# Tuning a nanobody against a cyanobacterial phosphatase

The target is 2-hydroxy-3-keto-5-methylthiopentenyl-1-phosphate phosphatase from Synechococcus elongatus. The site spans helices and loops that mix charged and hydrophobic side chains.

Target sequence: MADRTPAQAVFCDFDGTITTEDTFVRVLEAFAPEAWAAVCDDLFAFRISLRQSIRQVMATIPCDRLPEMQALVATYPVRSGFVELLDDLEARNIPFYVVSGGLRCLVEAVLHPWRSRLAGLYAAEVDLSGPTIQVYSDFESDQELVAKVQVLDKVGASQAIAIGDSITDVNLGMAADLVFARPHLADYLRDRGKQSLPWDSFHDVRQELQRRWSRH

Starting nanobody (VHH, 124 residues): QVQLVESGGGMVQPGGSLRLSCAASGFTFSSYVMSWVRRAPGKGPEWVSTISDRGSITSYADSVKGRFTISRDNAKNTLYLQMNSLKPEDTALYYCTAIRLKDILFGPPGFAYWGQGTQVTVSS

A model of the two together, with the target as the first chain:
């Protein structure tokens, strides 16, 4: 029984949302260019899932390359207004969760300066016990390495606020009470009868949340 | 607002060449996978070519491989299709499309951004 269930909670995608780049794709291009190119032909033809693609490509990368991968993703900046959003949420005791289809170790490499300020970080995991990187996830579904709705359900906030940008956020966005959506996510939600709020930087998110909070 | 505006179509004899352009605005072009799709009279859409967001990966339908070259200039927010050795079978309305890589897995062509198309007619 969760007697500390939060009144509000934020569930935020990482790649293309917190970062302006899809940092995971940049890693695949840099560290497994041939394997990634081969998988892209199948992706462009809709023959393989993103989940299968990630596993195939990661399994070609020696585990001892992981620190270089982390160093690469750490060079990508976070989107404007991110730290200020964390400040606003902390002032109101609103927990912030990162939900990512990428690898935890890479997401943490980017978010290291702010890791203690996150209420949770959910992403795919790596097993480094063998010669190459093996990917797994406790929140996996048939189509996704990380089923983001399961995280939302686990937290159980009275009002769930989602922030996202793509099809991988549709189920989360449909389940959330309030959704900040970039295209195409906004398009997918609209087609399903769900309203969303536009945003370009986290300052847009902050401005809208401040407006809503000031009504009480 | 999102806009994709194709240009460069026209009439050309078999064996000729054309270069199509697609000017993009209203979204972060360098984050999108870009494609060319064509629709011949009385037929449904046919995928022609796709280029990754950074331009490092290209893919082509078998019917155009070796004759068509897709490229992009992310500084100018423009997608290109160089069409060489044109055949009457290439006659179609050519559309530029934009989609996020993550969305390719679940997004049939109807979920991509689409331009209005530019007509290519190959006849003697």
């Amino acid at each position: 029984m969760a007697d500390r269930t939060p009144a509000q909670a934020v569930f935020c995608d990482f790649d293309g949302t917190i970062t302006t780049e899809d940092t995971f794709v940049r890693v695949l291009e840099a560290f497994a260019p041939e394997a990634w190119a081969a998988v892209c032909d199948d992706l462009f033809a809709f023959r393989i899932s993103l989940r299968q693609s990630i596993r195939q490509v990661m399994a070609t990368i020696p585990c001892d390359r992981l620190p270089e991968m982390q160093a690469l993703v750490a060079t990508y900046p976070v989107r404007s207004g991110f730290v200020e959003l964390l400040d606003d949420l902390e002032a109101r005791n609103i927990p912030f969760y990162v939900v990512s289809g990428g690898l935890r170790c890479l997401v943490e490499a980017v978010l290291h300066p702010w890791r203690s300020r996150l209420a949770g970080l959910y992403a795919a995991e790596v097993d480094l016990s063998g010669p190459t990187i093996q990917v797994y996830s406790d929140f996996e579904s048939d189509q996704e390495l990380v089923a983001k709705v399961q995280v939302l359900d686990k937290v159980g906030a009275s009002q769930a606020i989602a922030i996202g940008d793509s099809i991988t956020d549709v189920n989360l966005g449909m389940a959330a009470d309030l959704v900040f959506a970039r295209p195409h996510l906004a398009d997918y939600l609209r087609d399903r009868g769900k309203q969303s709020l536009p945003w370009d930087s986290f300052h847009d998110v902050r401005q809208e949340l401040q407006r809503r909070w000031s009504r009480h | 607002q999102v806009q994709l505006v194709e240009s460069g179509g026209g009439m050309v004899q078999p064996g000729g060449s054309l270069r199509l352009s697609c000017a993009a605005s209203g979204f972060t072009f360098s984050s999108y996978v870009m494609s060319w799709v064509r629709r011949a009279p009385g037929k449904g859409p046919e995928w022609v070519s796709t280029i990754s967001d950074r331009g490092s990966i290209t893919s082509y339908a078998d019917s155009v491989k070796g004759r068509f070259t897709i490229s992009r200039d992310n500084a100018k927010n423009t997608l290109y299709l160089q069409m060489n050795s044109l055949k009457p079978e290439d006659t179609a309305l050519y559309y530029c499309t934009a989609i996020r890589l993550k969305d390719i897995l679940f997004g049939p062509p109807g979920f991509a951004y689409w331009g209005q198309g530019t007509q290519v007619t190959v006849s003697s």

The nanobody's CDR2 loop faces target residues between E21 and F44, while CDR3 reaches target D13, F46, the D165 to T168 loop, H184 and Y188. Numbering is sequential along each chain, and residues belong to the binder unless marked as the target's.

All structures and binding changes here are a computational model's predictions, not laboratory observations. Each design is made from, and compared with, the parent sequence, meaning the best one so far.

## CDR2 and the helices facing it

The first design combines S52->T, D53->F and I57->M. In the parent sequence, S52 grazes target F44, D53 forms a salt bridge with target R26 near target E29, and I57 rests against target W36, A37 and C40. By the model, this design is far less likely to bind. It has no reliable pose, and the three effects cannot be separated.

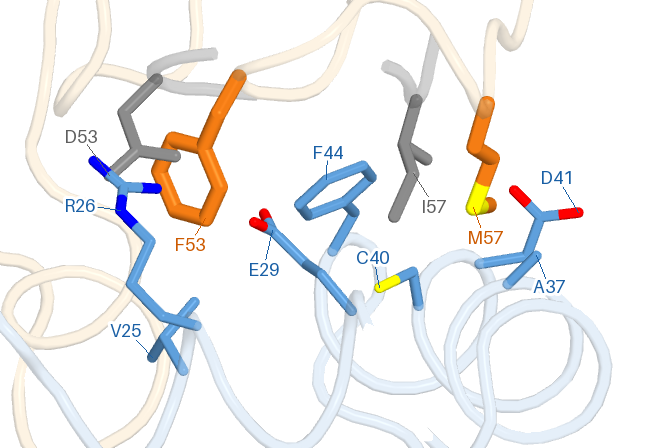
I57->M and D53->F near target R26, E29, A37 and C40, with old side chains gray, new ones orange and target residues blue. These views use one predicted model apiece and draw its polar contacts as dashes; the text follows the consensus of the predictions, so the two can differ.

D53->K and I57->F alter two of the same positions, joined by F106->H in CDR3, where the phenylalanine touches target Q143 and I167. The combination underperforms badly in silico. The model cannot place it with confidence, leaving the responsible mutation unclear.

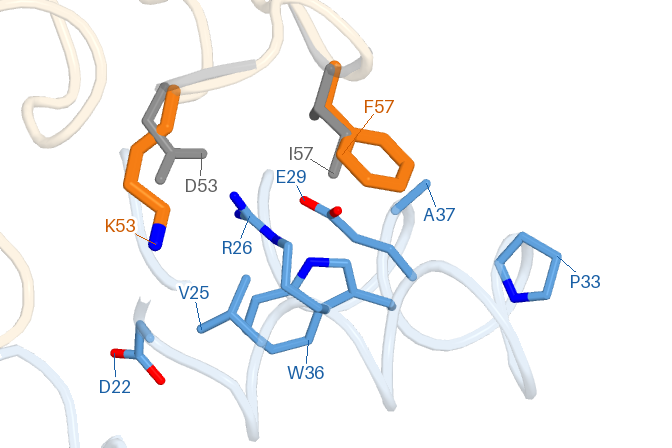
I57->F and D53->K, laid onto the parent pose near target R26, E29, W36 and A37.

Next, D53->K alone reverses the charge facing target R26. A much weaker binder is expected. Again no dependable pose emerges, but a positive lysine beside that arginine plausibly turns attraction into repulsion, despite the nearby acid of target E29.

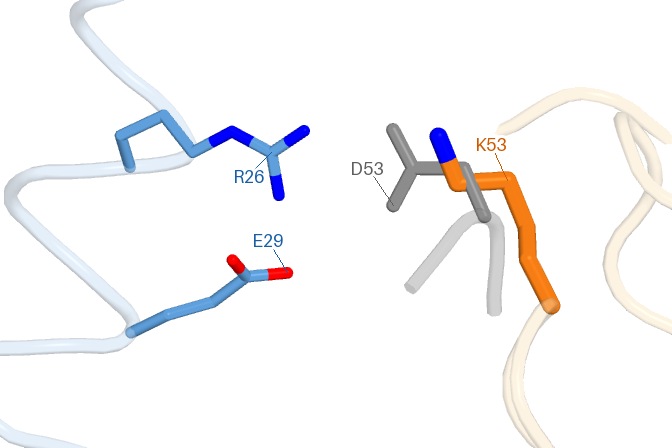
D53->K beside target R26 and E29.

## Across the CDR2 and CDR3 contacts

T50->E, S59->K and Y113->Q come together. T50 touches target F44, S59 hydrogen-bonds to target D41, and Y113 lies against target P183 and H184 while hydrogen-bonding to target D187. Predicted binding is about the same, so the parent sequence stays. In a shifted pose, E50 still meets target F44, K59 forms a salt bridge with target D41, and Q113 keeps only target H184. Gains may offset losses, which include I57 leaving target W36 and C40.

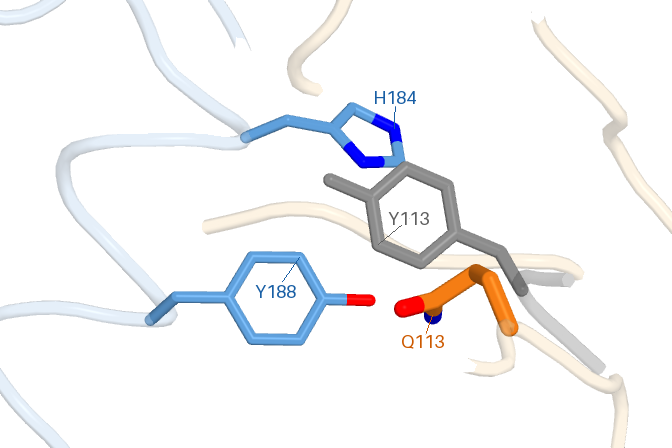
Y113->Q near target H184 and Y188, with the old binder laid onto the new pose.

D103->V replaces an aspartate that sits against target S166, I167 and Y188 and hydrogen-bonds to the backbone of target I167. The design underperforms in silico. Its pose is uncertain, but valine's side chain cannot accept a hydrogen bond, which may account for the loss.

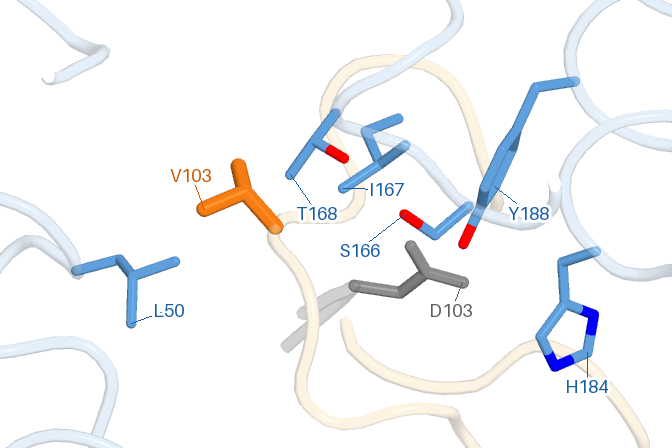
D103->V, laid onto the parent pose near target S166, I167, T168 and Y188.

Another design carries T28->D, I104->L and F111->L. T28 in CDR1 brushes target R182, I104 contacts target F44 and F46, and F111 leans on target Y188. The model finds it about as likely to bind, and it is not kept. D28 remains peripheral, L104 meets target L43 and F44, and L111 adds target I167 and a backbone hydrogen bond to target H184. The hydrophobic swaps seem to rearrange packing without net benefit.

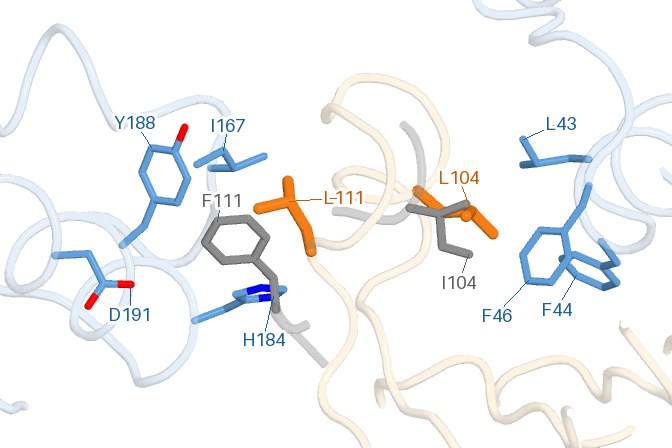
I104->L and F111->L among target L43, F44, F46, I167, H184 and Y188.

D53->N exchanges the acid paired with target R26 for a neutral amide of similar size. The result is expected to be a far weaker binder. No trustworthy pose is found, and the outcome suggests that aspartate's shape without its charge is insufficient.

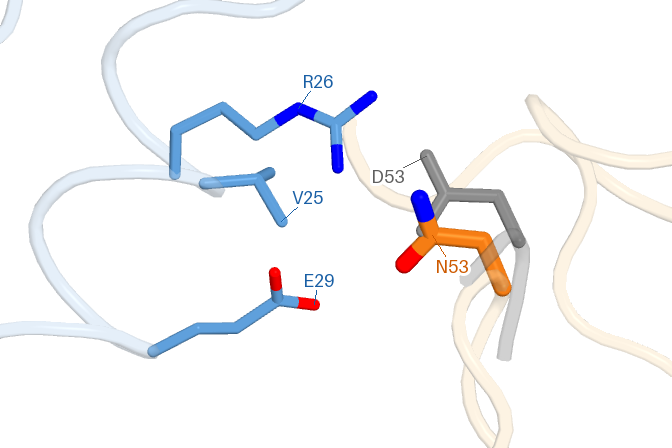
D53->N near target V25, R26 and E29.

## Around target H184 and F46

Y32->F removes the hydroxyl from a CDR1 ring lying against target H184. This design outperforms in silico and becomes the parent sequence. F32 keeps that contact, while I104 loses target F44. The hydroxyl appears dispensable, though the contacts do not explain the gain.

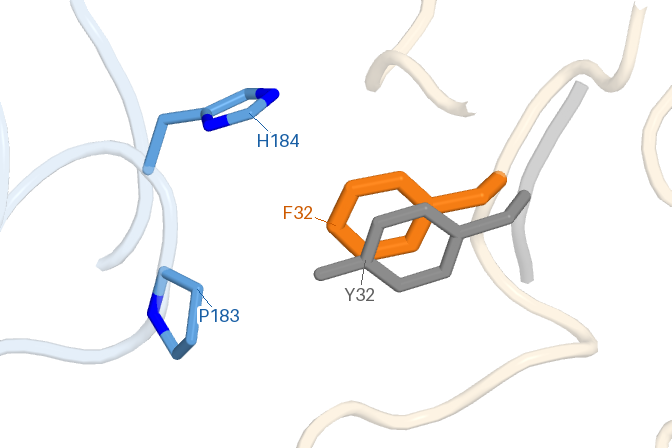
Y32->F beside target P183 and H184.

I104->L, P109->E and F111->Y all fall in CDR3. Here I104 and P109 touch target F46, while F111 contacts target Y188 and makes a backbone hydrogen bond to target H184. By the model, the design is far more likely to bind, and all three mutations are carried forward.

L104 now nestles among target L43, F44, F46 and L50. The other two positions trade partners: the backbone of E109 hydrogen-bonds to target Y188, and Y111 lies on target F46. Elsewhere, A112 gains target H184, and the backbone of Y60 bonds to target D41. A rearranged loop may cover the hydrophobic patch better, but no single mutation earns the credit, especially as I104->L also appears in an earlier design with no gain.

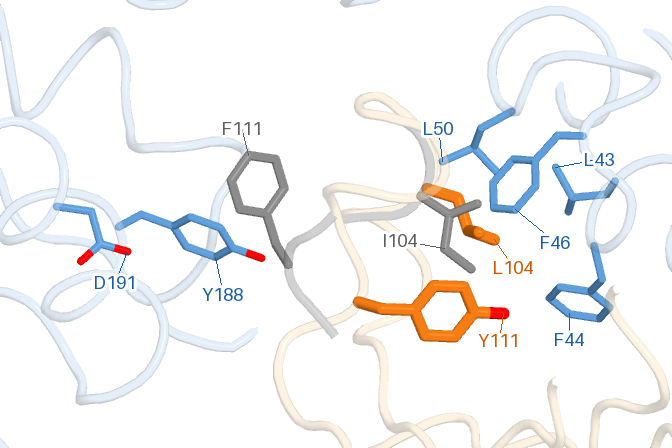
I104->L and F111->Y among target L43, F44, F46, L50 and Y188.

## Charged positions in CDR2 and CDR3

D53->E lengthens the acid facing target R26 by one methylene. In silico, it underperforms by a wide margin. E53 retains the salt bridge and still lies near target E29, so the contacts offer no clear explanation. The position probably depends on aspartate's short reach as well as its charge.

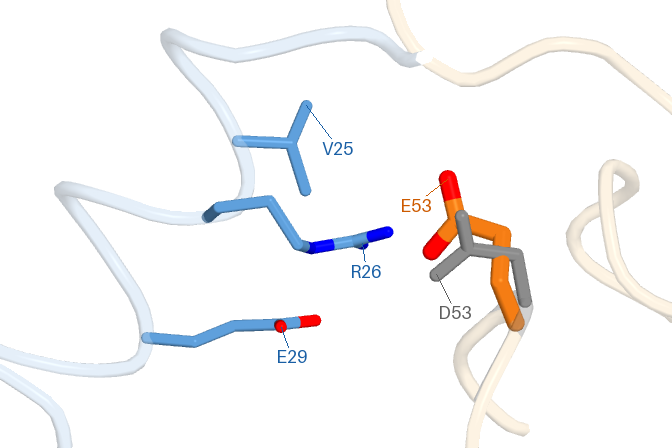
D53->E near target V25, R26 and E29.

S59->K now appears alone, replacing a serine that hydrogen-bonds to target D41 and touches target F44. The model makes this design much less likely to bind. It yields no convincing pose. Since the same lysine is tolerated alongside T50->E and Y113->Q in an earlier background, its fit may depend on its neighbors and the pose.

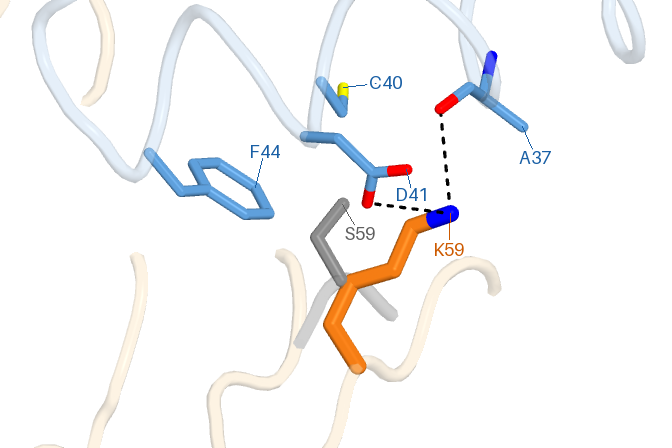
S59->K near target A37, C40, D41 and F44.

G110->E adds a charged side chain where glycine only skims target I167 and H184. A far weaker binder is predicted. E110 just grazes target Y188, while framework residues Y60 and K65 lose their bonds to target D41. Glycine may permit a loop shape that seats the rest of the nanobody.

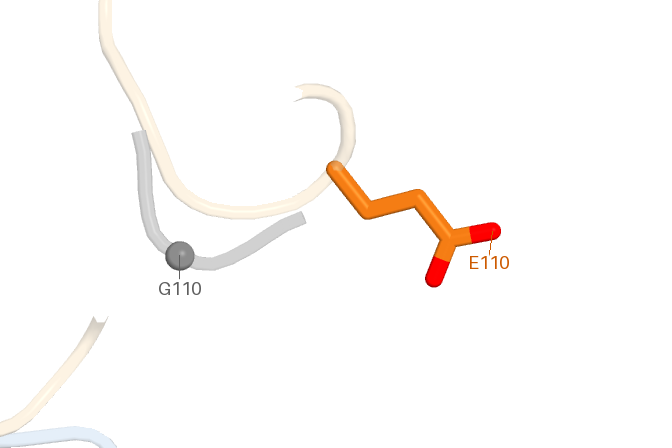
G110->E, with the old binder laid onto the new pose and no target residue close enough to draw.

D103->E and L104->I accompany G110->E in the next design. D103 hydrogen-bonds to target S166, H184 and the I167 backbone, L104 occupies the hydrophobic patch, and G110 has only its glancing contacts. This design underperforms the parent sequence in silico. E103 loses the hydrogen bond to target S166, I104 reaches only target L43 and F46, and E110 finds no steady partner. Any of these could contribute.

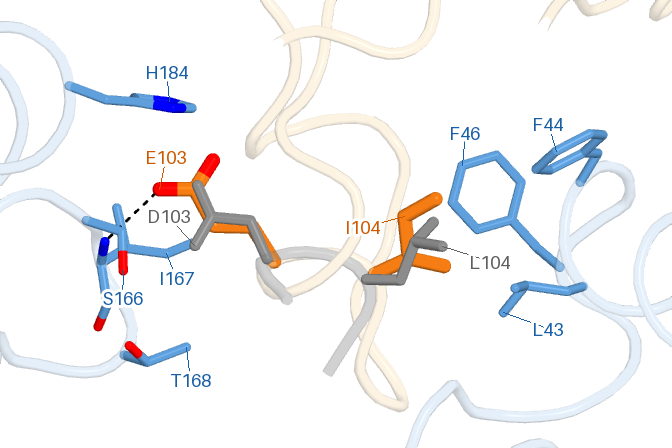
D103->E and L104->I near target L43, F44, F46, S166, I167 and H184.

D53->W puts a bulky indole in place of the partner of target R26. The design is much less likely to bind, by the model. The pose shifts, with W53 against target W36, C40 and F44. R54 loses its salt bridge to target E21, and W47 leaves target F44 and A45. The new packing apparently cannot repay the contacts it displaces.

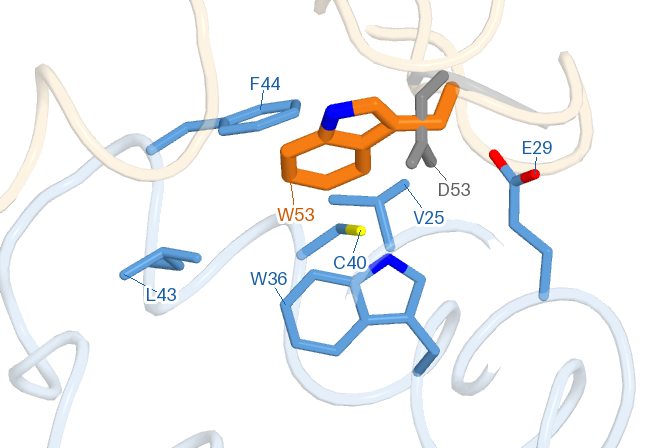
D53->W near target W36, C40 and F44, with the old binder laid onto the new pose.

## The hydrophobic patch and the flanks of CDR3

S52->R, L104->F and L105->Q change a serine just within reach of target E29, the leucine in the patch, and a leucine against target L50 and E144. Together they give what is expected to be a much weaker binder. R52 pairs with target E29 but approaches the like charge of target R26, F104 misses target L50, and Q105 makes only faint contacts. Repulsion and poorer packing may outweigh the added salt bridge.

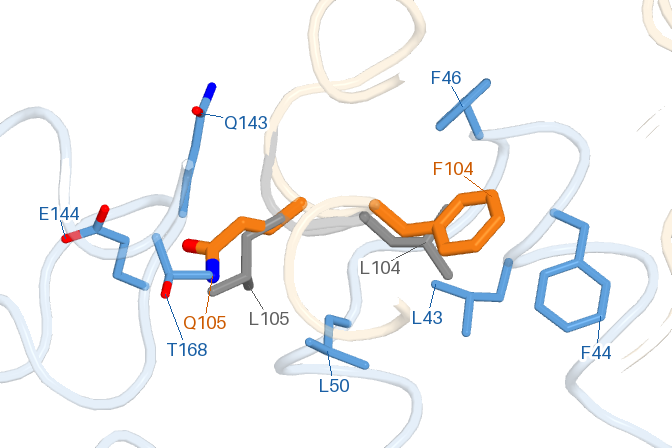
L104->F and L105->Q among target L43, F44, F46, L50 and E144.

S56->D, L104->I and Y111->F affect, respectively, a hydrogen bond to target E29, the patch contacts, and a ring on target F46. The design underperforms heavily in silico. D56 puts an acid beside target E29, I104 loses target L50, and F111 stays on target F46. R54 also switches from target E21 to E29. Charge repulsion is a plausible cause, though it is not isolated.

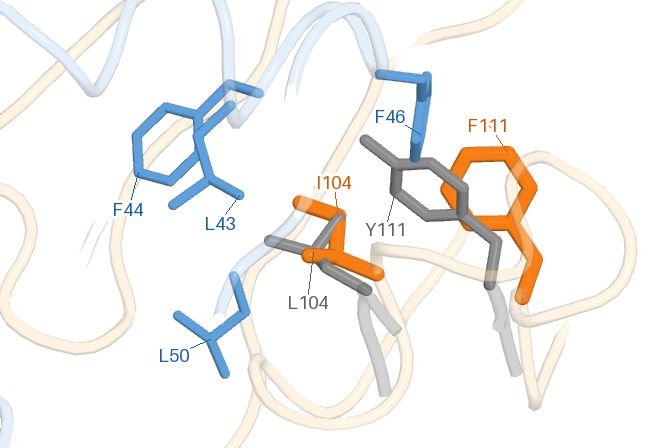
L104->I and Y111->F near target L43, F44, F46 and L50.

P108->Y replaces a proline resting on target F46. A stronger binder is expected, and this becomes the parent sequence. Y108 contacts the same phenylalanine, while Y111 leaves it and the hydrogen bonds from S59 to target D41 and from the E109 backbone to target Y188 disappear. An aromatic ring may cover target F46 better, or removing proline may relax the loop.

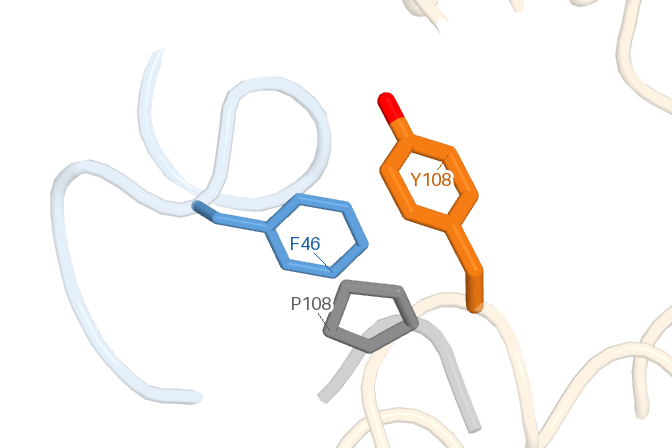
P108->Y beside target F46.

A112->G removes the methyl group that touches target H184. By the model, binding becomes far less likely, so alanine stays. G112 has no stable contact, the pose shifts, and Y60 and K65 let go of target D41. The methyl group may both supply packing and restrain the loop.

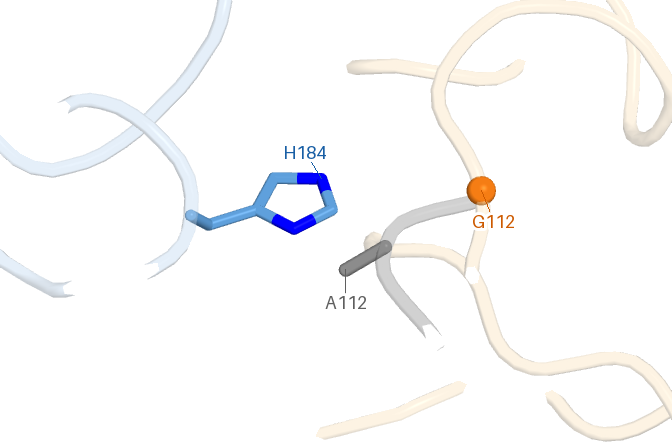
A112->G beside target H184.

## What the target wants from a binder

The best design carries Y32->F, I104->L, P108->Y, P109->E and F111->Y. It is expected to be a much stronger binder than the starting nanobody, and its interface is predicted with confidence.

Final sequence: QVQLVESGGGMVQPGGSLRLSCAASGFTFSSFVMSWVRRAPGKGPEWVSTISDRGSITSYADSVKGRFTISRDNAKNTLYLQMNSLKPEDTALYYCTAIRLKDLLFGYEGYAYWGQGTQVTVSS

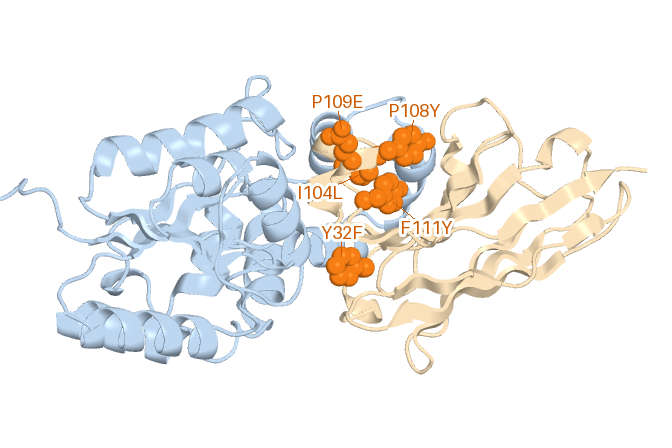
The final complex, with the target pale blue, the binder pale orange and side chains that differ from the start as orange spheres.

The predictions favor precisely sized polar side chains. The clearest is aspartate at 53, facing target R26, where lysine, asparagine, glutamate and tryptophan each do far worse. Aspartate is also preferred at 103, hydrogen-bonding to the target loop from S166 to T168. Further salt bridges link R54 to target E21, K65 to target D41, R100 to target D165, and K102 to target D13 and D165, though no design tests these positions.

On the hydrophobic side, the predictions favor leucine at 104 against target L43, F44 and F46, in company with E109 and Y111, although these are supported only as a group. Tyrosine at 108, on target F46, and phenylalanine at 32 each help as single mutations. I57, L101 and F106 provide further nonpolar packing, and alanine at 112 suits target H184.

The predictions argue against replacing D53, putting glutamate at 110, trimming 112 to glycine or adding lysine alone at 59, and, less certainly, against new charges near target R26 and E29. An added contact is no guarantee of better predicted binding, particularly when the rest of the interface has to move to allow it.